The site to be bound on this DUF3870 domain-containing protein, from an unclassified Phascolarctobacterium, poses a problem of mixed chemistry. Its largely helical surface sets acids and bases around a hydrophobic patch, so an antibody must cover nonpolar side chains while finding partners for charges of both signs. Every structure and binding effect described here is computed rather than measured.

The target sequence: MLDATQRSSVIFSAYAKLPSGITAYEVHKVIGVVVEIDMHTGRILQAECTLATKLASDFIAKMLVGYNMNDGLDELNAMIEKHYQASAKKAVLTAVRMLNDKFISHKNGEGIDYYD

The starting antibody Fv, our initial lead: VH: EVQLQQSGPELVQPGASVKISCKTSGYSITSFKIHWVKQSHGKSLEWIGGINPKTGSTSYKQSFKDKATLTVDKSSSTAYMELNSLTSEDSAVYYCATLLGWYWGQGTLVTVSA VL: DILLTQSPAILSVSPGERVSFSCRASQSVVAALHWFQQRINGSPRLLIEYADLLESGIPSRFSGSGSGTDFTLTINSVESEDIADYYCQQNYGTPYTFGSGTKLEIK

A model of the two together, with the target as the first chain:
């Protein structure tokens, strides 16, 4: 091994379809969630979302940052379910599940899928 | 409704061990981590550690790593904390909590006396 | 370890007054800062999650603000039932930590 330094963080992204039947005039069909995870600890270091408003994106991001992905999703899903009462809730939960799947795959030495 | 019911007060001698129970109801115990918190008289709250009931994985504050042992019995929906080698400094009220504060037990007073 | 410093240690106010509690973290916890009330002989009670999200069943006179390292809990018009100790707590990183608390007294 020739790498004298090692970065332990990895960026994962996932995109999930918004519910059809929203009466708002939609410009975007999907939402994206992007996280940087410290692979040594499993902790989310940074997070961004492509929700329709900065308020909504920042709101979801603040619950993601600091969360330990090694703990599984039940607690994170509970926090989102409690605090995010908006039409995109199911899409956010789906994106988070997809991020978890990618995180687990990366830990197991499987490939990273950057294009969902 | 979610409840965390702790075992009753303990009066113990120095050097002994005590095992405190925290019985959960109103939700599936495997859904959320159980945390344990110490509060000495007149002192602030101190996180002892937590347990993931689904996996049994534990984490501890360094100062409690050799003092406390956290376990869970899924079939009885009960979490446990065992404190060993008790000294007077271990006299405190001990709480279990889930989601680190959404729900708290009523507390268990442990008194260590000669 | 992330140190949470609460100030002042004691707040003494008259009923109806506005009061603010300060919590400063030794490093950024982003918004992973929560506020608890503890009345004498009671268990801690969650008031505010994630700096500013008021818990269901908590009176609207309570509010929270801040992010990063500086956080504030505010009671708009203090009532006698608010006599308690107030703690901030972070779950951004392990070990999770609590502030030393601020005691609220009513004159």
């Amino acid at each position: 091994m020739l790498d004298a330094t090692q970065r332990s963080s990895v960026i994962f992204s996932a995109y999930a379809k918004l519910p059809s039947g929203i009466t708002a005039y939609e410009v975007h069909k999907v939402i994206g969630v992007v996280v940087e995870i410290d692979m040594h600890t499993g902790r989310i270091l940074q997070a961004e979302c492509t929700l329709a408003t900065k308020l909504a994106s920042d709101f979801i991001a603040k619950m993601l940052v600091g969360y330990n992905m090694n703990d599984g999703l039940d607690e994170l899903n509970a926090m989102i379910e409690k605090h995010y009462q908006a039409s995109a809730k199911k899409a956010v939960l789906t994106a988070v599940r997809m991020l978890n799947d990618k995180f687990i795959s990366h830990k197991n030495g499987e490939g990273i899928d950057y294009y969902d | 409704e979610v409840q965390l019911q702790q075992s009753g007060p303990e009066l113990v001698q120095p050097g002994a061990s005590v095992k405190i129970s925290c019985k959960t109801s109103g939700y599936s115990i495997t859904s959320f981590k159980i945390h344990w918190v110490k509060q000495s008289h007149g002192k602030s709250l101190e996180w002892i550690g937590g347990i993931n009931p689904k996996t049994g994985s534990t984490s501890y504050k360094q100062s409690f790593k050799d003092k406390a042992t956290l376990t869970v019995d899924k079939s009885s929906s009960t979490a446990y904390m065992e404190l060993n080698s008790l000294t007077s400094e271990d006299s405190a009220v001990y709480y279990c909590a889930t989601l680190l504060g959404w729900y708290w037990g009523q507390g268990t007073l442990v008194t260590v006396s000669a | 370890d992330i140190l949470l410093t609460q100030s002042p240690a004691i707040l003494s106010v008259s009923p109806g007054e506005r009061v603010s509690f300060s919590c400063r973290a030794s490093q950024s916890v982003v918004a992973a800062l929560h506020w608890f009330q503890q009345r004498i002989n009671g268990s801690p009670r969650l008031l505010i999650e994630y700096a500013d999200l008021l818990e269901s069943g908590i009176p609207s006179r309570f509010s929270g603000s801040g992010s990063g390292t500086d956080f504030t809990l505010t009671i708009n018009s203090v009532e006698s039932e608010d006599i308690a100790d107030y703690y901030c707590q972070q779950n951004y990183g392990t070990p999770y930590t609590f502030g030393s608390g601020t005691k609220l007294e009513i004159k």

Numbering is sequential along each chain. Antibody residues are marked heavy or light, and all others belong to the target.

## Step 1: Light 49 and 92, heavy 30

We evaluate heavy T30D with light E49Y and Y92Q, and predicted binding is far weaker than the starting antibody's. The variant cannot be placed reliably, so only the old contacts offer clues. Light Glu49, a framework residue, forms a salt bridge with Lys82 that tyrosine cannot make, and hydrogen-bonds to His83. Heavy T30D also puts an acid near Asp74, inviting repulsion.

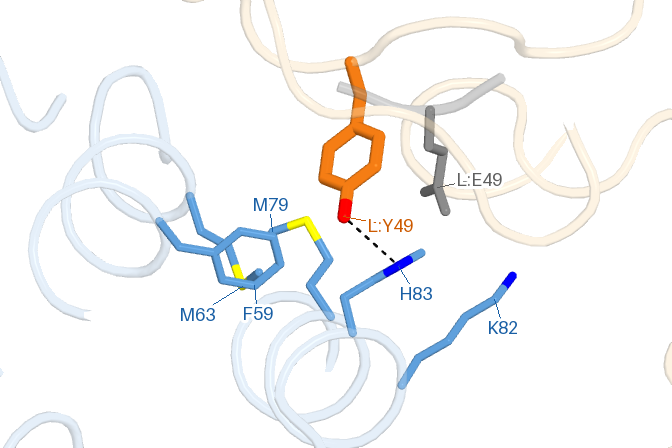
Light E49Y near Met79, Lys82 and His83, with the old side chain gray, the new one orange and target residues blue. The close-ups each come from a single predicted structure, whose polar contacts are dashed; a bond that most other predictions lack is treated as absent in the text.

## Step 2: Heavy 32 and 102, light 49

Carrying heavy F32Y and W102P with light E49D, the modelled complex appears far less stable than the current lead's. No dependable arrangement emerges. Heavy Trp102 in CDR-H3 covers Ala78, Met79 and Lys82, a span proline cannot match, and a shorter acid at light 49 may fall short of Lys82.

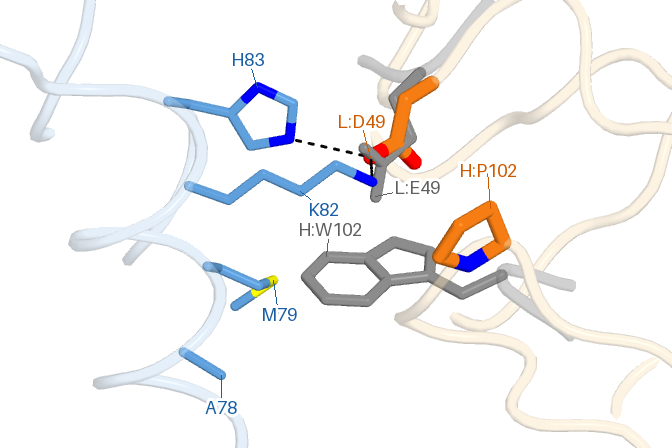
Light E49D and heavy W102P beside Ala78, Met79, Lys82 and His83.

## Step 3: Heavy 57, light 30 and 50

Next comes heavy S57R with light V30S and Y50F, and predicted binding is stronger than the current lead's. Heavy Ser57 in CDR-H2 has no lasting contact, whereas arginine reaches Asp71 for a salt bridge. Light Phe50 keeps the tyrosine's contacts with Met63 and Met79 and adds Lys62, as does light Leu53. These gains plausibly outweigh light Ser30's looser hold on Val65. All three mutations carry forward.

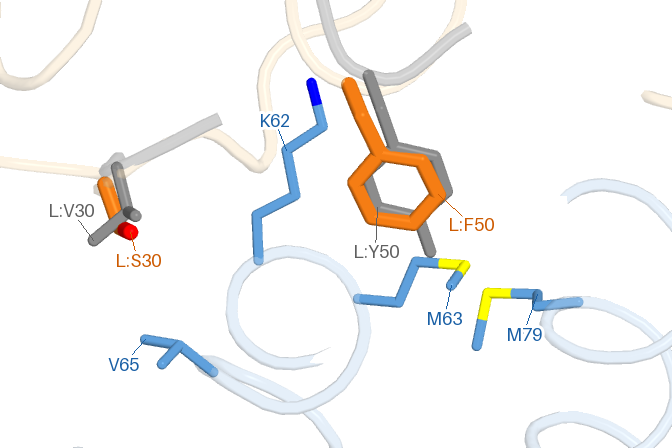
Light Y50F and V30S with Lys62, Met63, Val65 and Met79.

## Step 4: Light 50, 55 and 92

Given light F50Y, E55A and Y92F, the antibody is expected to bind far worse. Its position becomes uncertain. Tyrosine at light 50 already fits in the starting complex, so I suspect E55A more, since it removes the CDR-L2 salt bridge to Lys82.

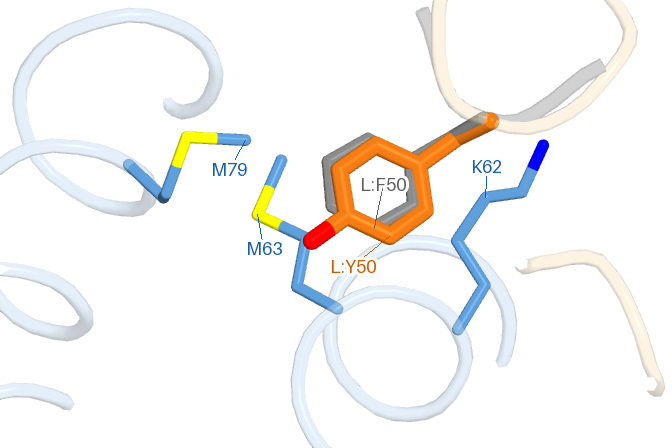
Light F50Y next to Lys62, Met63 and Met79.

## Step 5: Heavy 32 and 99, light 92

The antibody with heavy F32K and L99H and light Y92A is predicted to underperform the current lead. Heavy His99 gains a hydrogen bond to Glu75, but heavy Lys32 only grazes that residue and loses the phenylalanine's contact with Ala78. Light Ala92 merely brushes Arg43 and Gly66, and light Leu53 leaves Lys62. The new bond apparently cannot repay the lost packing.

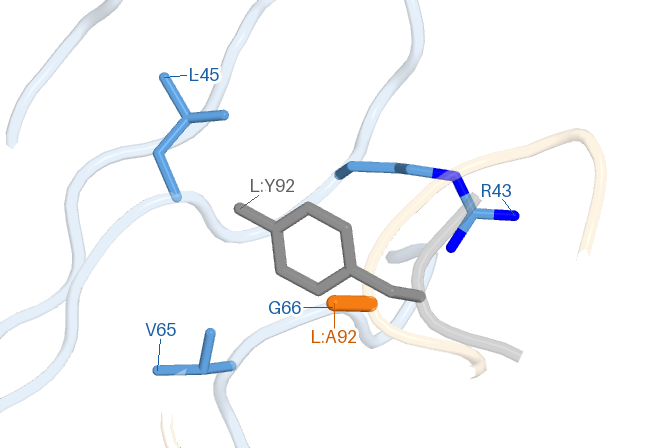
Light Y92A facing Arg43, Val65 and Gly66.

## Step 6: Heavy 31, light 31 and 92

With heavy S31A and light A31L and Y92L introduced, computed affinity falls. Neither position 31 changes partners. Light Leu92 trades the tyrosine's packing against Arg43 and Gly66 for Val65 and a backbone hydrogen bond to Arg43. Heavy Arg57 gains a bond to the Asn70 backbone, while light Leu53 loses Lys62. These exchanges do not clearly explain the decline.

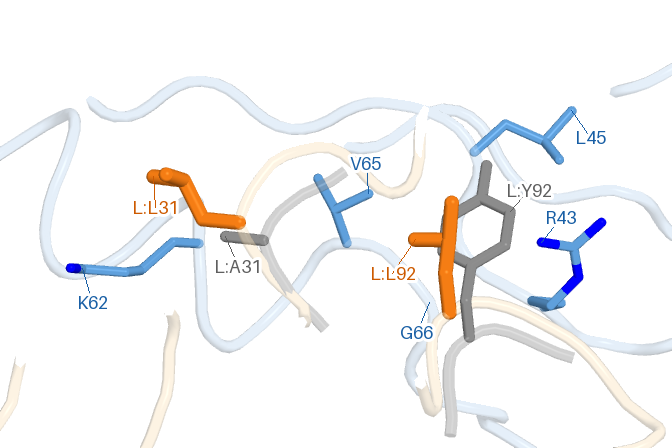
Light Y92L and A31L near Arg43, Lys62, Val65 and Gly66.

## Step 7: Heavy 31, light 52 and 92

We evaluate heavy S31L with light D52K and Y92W, and predicted binding is much weaker than the current lead's. The model finds no trustworthy placement. Light Asp52 pairs with Lys62, so lysine there would turn attraction into repulsion, though the two bulkier replacements could also contribute.

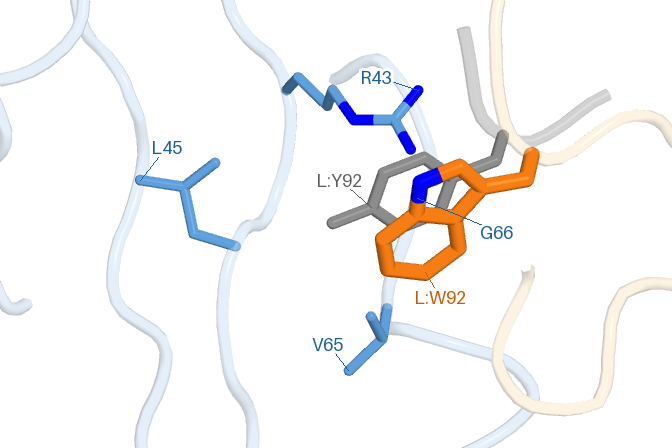
Light Y92W beside Arg43, Val65 and Gly66.

## Step 8: Heavy 32, light 30 and 49

Carrying heavy F32Y with light S30F and E49Y, the computed complex looks far less stable. Its geometry is unresolved. As in step 1, light 49 gives up the charge that engages Lys82. The hydroxyl added at heavy 32 might also crowd Glu75 and Ala78.

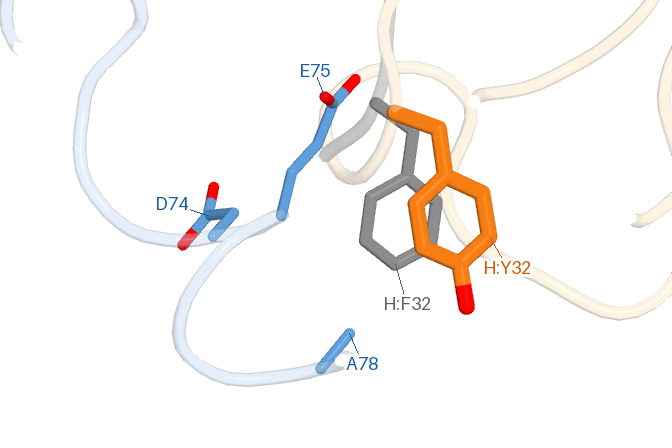
Heavy F32Y, laid onto the earlier design's pose, with Asp74, Glu75 and Ala78.

## Step 9: Heavy 32 and 33, light 55

For heavy F32Y and K33E with light E55D, predicted binding is far weaker than the current lead's. There is no reliable complex to inspect. Heavy Lys33 in CDR-H1 bridges to Asp71 and hydrogen-bonds to Glu75 through its backbone, so glutamate would probably be repelled by both acids. Light E55D also shortens a partner of Lys82.

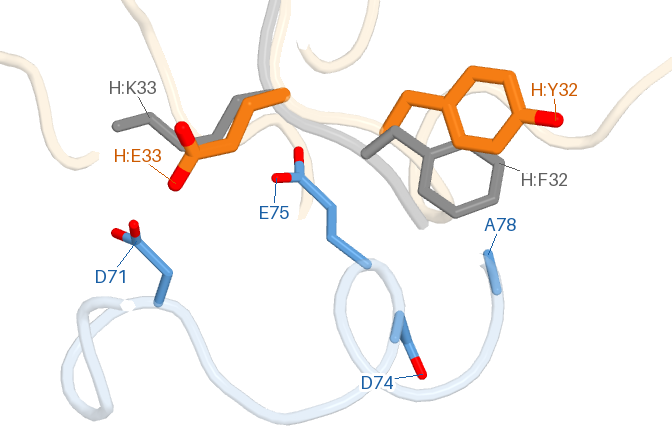
Heavy F32Y and K33E, laid onto the earlier design's pose, near Asp71, Glu75 and Ala78.

## Step 10: Heavy 31, light 50 and 92

Given heavy S31G with light F50G and Y92R, the antibody is expected to bind much worse. It settles into no convincing orientation. Glycine at light 50 removes the ring covering Met63 and Met79, and arginine at light 92 would bring like charge toward Arg43. Either could be costly.

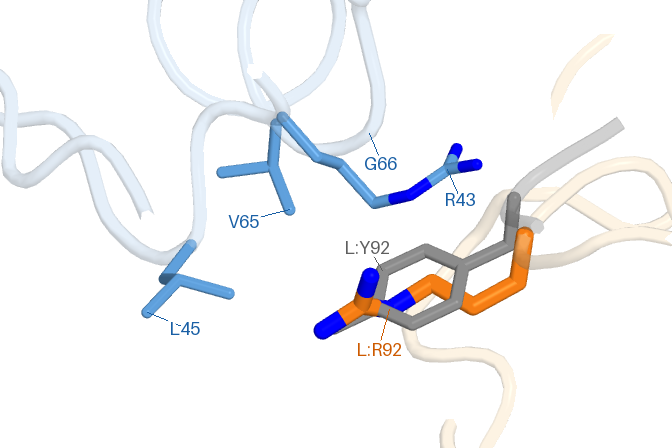
Light Y92R with Arg43, Val65 and Gly66.

## Step 11: Heavy 31 and 102, light 92

The antibody with heavy S31F and W102F and light Y92Q is predicted to fall far short of the current lead. Its docking is uncertain. Phenylalanine may be too small to replace heavy Trp102 across Ala78, Met79 and Lys82, but the new bulk at heavy 31 and the lost ring at light 92 are also suspects.

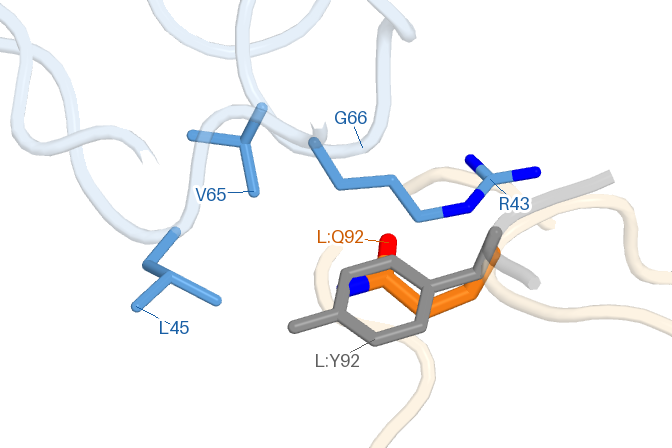
Light Y92Q near Arg43, Val65 and Gly66.

## Step 12: Heavy 55 and 58, light 92

With heavy T55N and T58I and light Y92F introduced, computed affinity rises. Heavy Asn55 hydrogen-bonds to the Asn70 backbone where threonine has no stable contact; heavy 58 remains out of contact. Light Phe92 keeps Gly66 and exchanges Arg43 for Val65, a natural partner for a nonpolar ring. Its presence here suggests that Y92F alone does not explain step 4. All three mutations join the current lead.

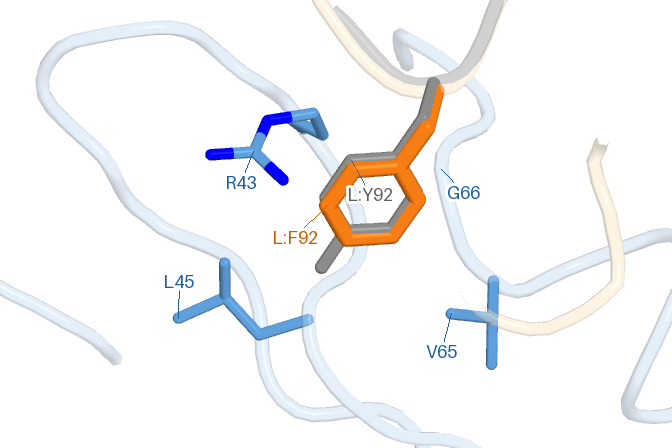
Light Y92F against Arg43, Val65 and Gly66.

## Step 13: Light 32, 53 and 94

We evaluate light A32S, L53I and T94D, and this variant is predicted to bind more strongly than the current lead. Two idle positions engage: light Ser32 hydrogen-bonds to the Val65 backbone, and light Asp94 in CDR-L3 forms a salt bridge with Arg43. Light Asn91 adds a backbone hydrogen bond to that arginine. Light Ile53 keeps the leucine's partners, Phe59, Lys62 and His83, so the new polar contacts are the likelier explanation. All three mutations are kept.

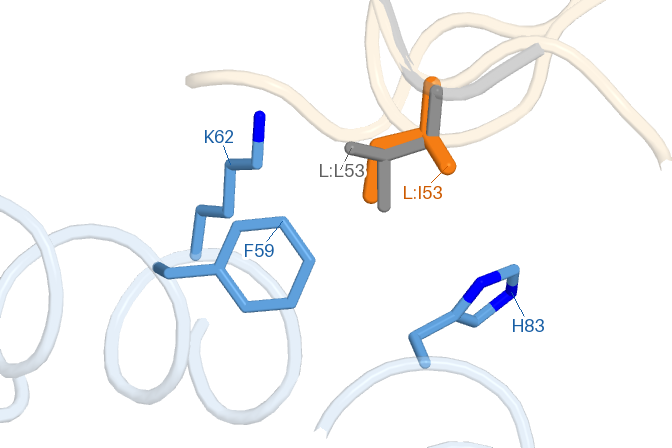
Light L53I among Phe59, Lys62 and His83.

## Step 14: Heavy 99, light 53 and 96

Carrying heavy L99F with light I53K and Y96M, the modelled complex appears less stable than the current lead's. Light Lys53 retains only Phe59, while light Phe50 and Asp52 both lose Lys62, perhaps because the new charge repels it. Heavy Phe99 reaches Met79 as heavy Trp102 loses it, suggesting competition for space. Light Met96 drops a faint contact with Arg43.

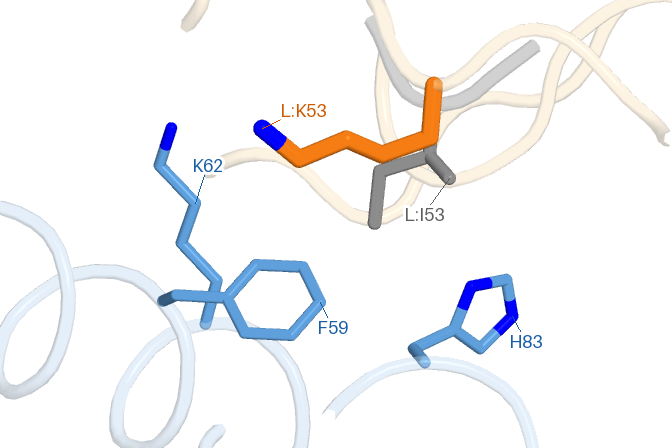
Light I53K beside Phe59, Lys62 and His83.

## Step 15: Light 92, 93 and 96

For light F92I, G93L and Y96I, predicted binding is about on par with the current lead's. Light Ile92 keeps Gly66 and swaps Val65 for a backbone hydrogen bond to Arg43. Light Leu93, like glycine, only skims Arg43, and light Ile96 leaves it. Light Glu49 loses its bridge to Lys82 without evident net cost. These mutations are not kept.

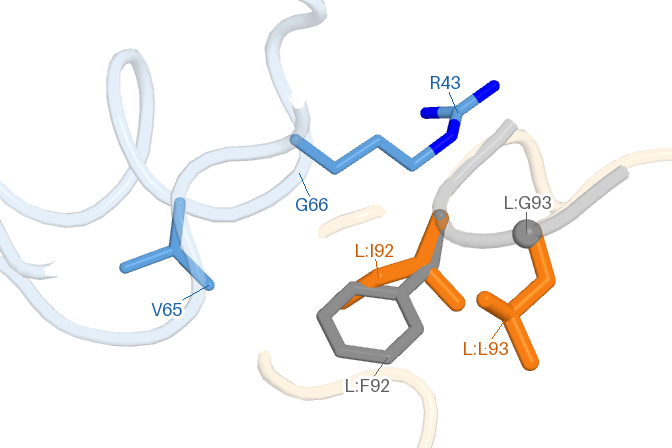
Light F92I and G93L near Arg43, Val65 and Gly66.

## What the target asks of an antibody

The best design comes from step 13, combining heavy T55N, S57R and T58I with light V30S, A32S, Y50F, L53I, Y92F and T94D. It is predicted to bind far better than the starting antibody, with moderate confidence in the modelled interface.

Its sequence: VH: EVQLQQSGPELVQPGASVKISCKTSGYSITSFKIHWVKQSHGKSLEWIGGINPKNGRISYKQSFKDKATLTVDKSSSTAYMELNSLTSEDSAVYYCATLLGWYWGQGTLVTVSA VL: DILLTQSPAILSVSPGERVSFSCRASQSVSASLHWFQQRINGSPRLLIEFADILESGIPSRFSGSGSGTDFTLTINSVESEDIADYYCQQNFGDPYTFGSGTKLEIK

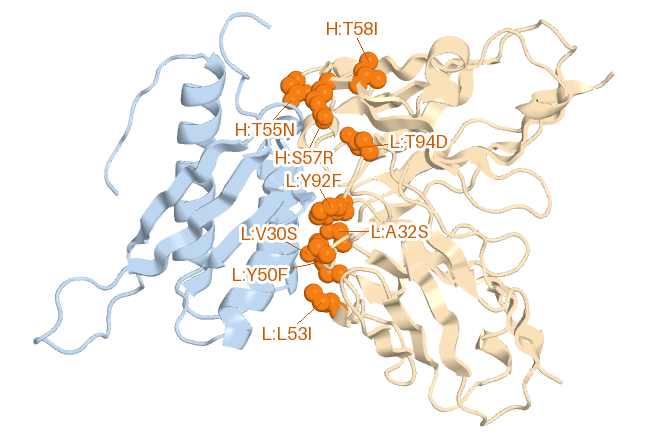
The whole final complex, with the target pale blue, the antibody pale orange and side chains that differ from the start as orange spheres.

Since the mutations come in groups, individual preferences remain inferences. The predictions favor complementary charges around the site: heavy Lys33 and Arg57 for Asp71, heavy Lys54 for Asp74, light Asp52 for Lys62, light Glu49 and Glu55 for Lys82, and light Asp94 for Arg43.

Between the charges, they favor rings at heavy Phe32, heavy Trp102 and light Phe50 to cover Ala78, Met79 and Met63, with aliphatic side chains at heavy 99 against Glu75 and light 53 against Phe59. Light 92 accepts phenylalanine or, alongside other changes, isoleucine. Small polar residues, heavy Asn55 and light Ser32, satisfy the target's backbone at Asn70 and Val65.

The predictions argue against reversing charges at heavy 33 or light 52, removing the acids facing Lys82, placing lysine at light 53, and shrinking or stripping the central rings.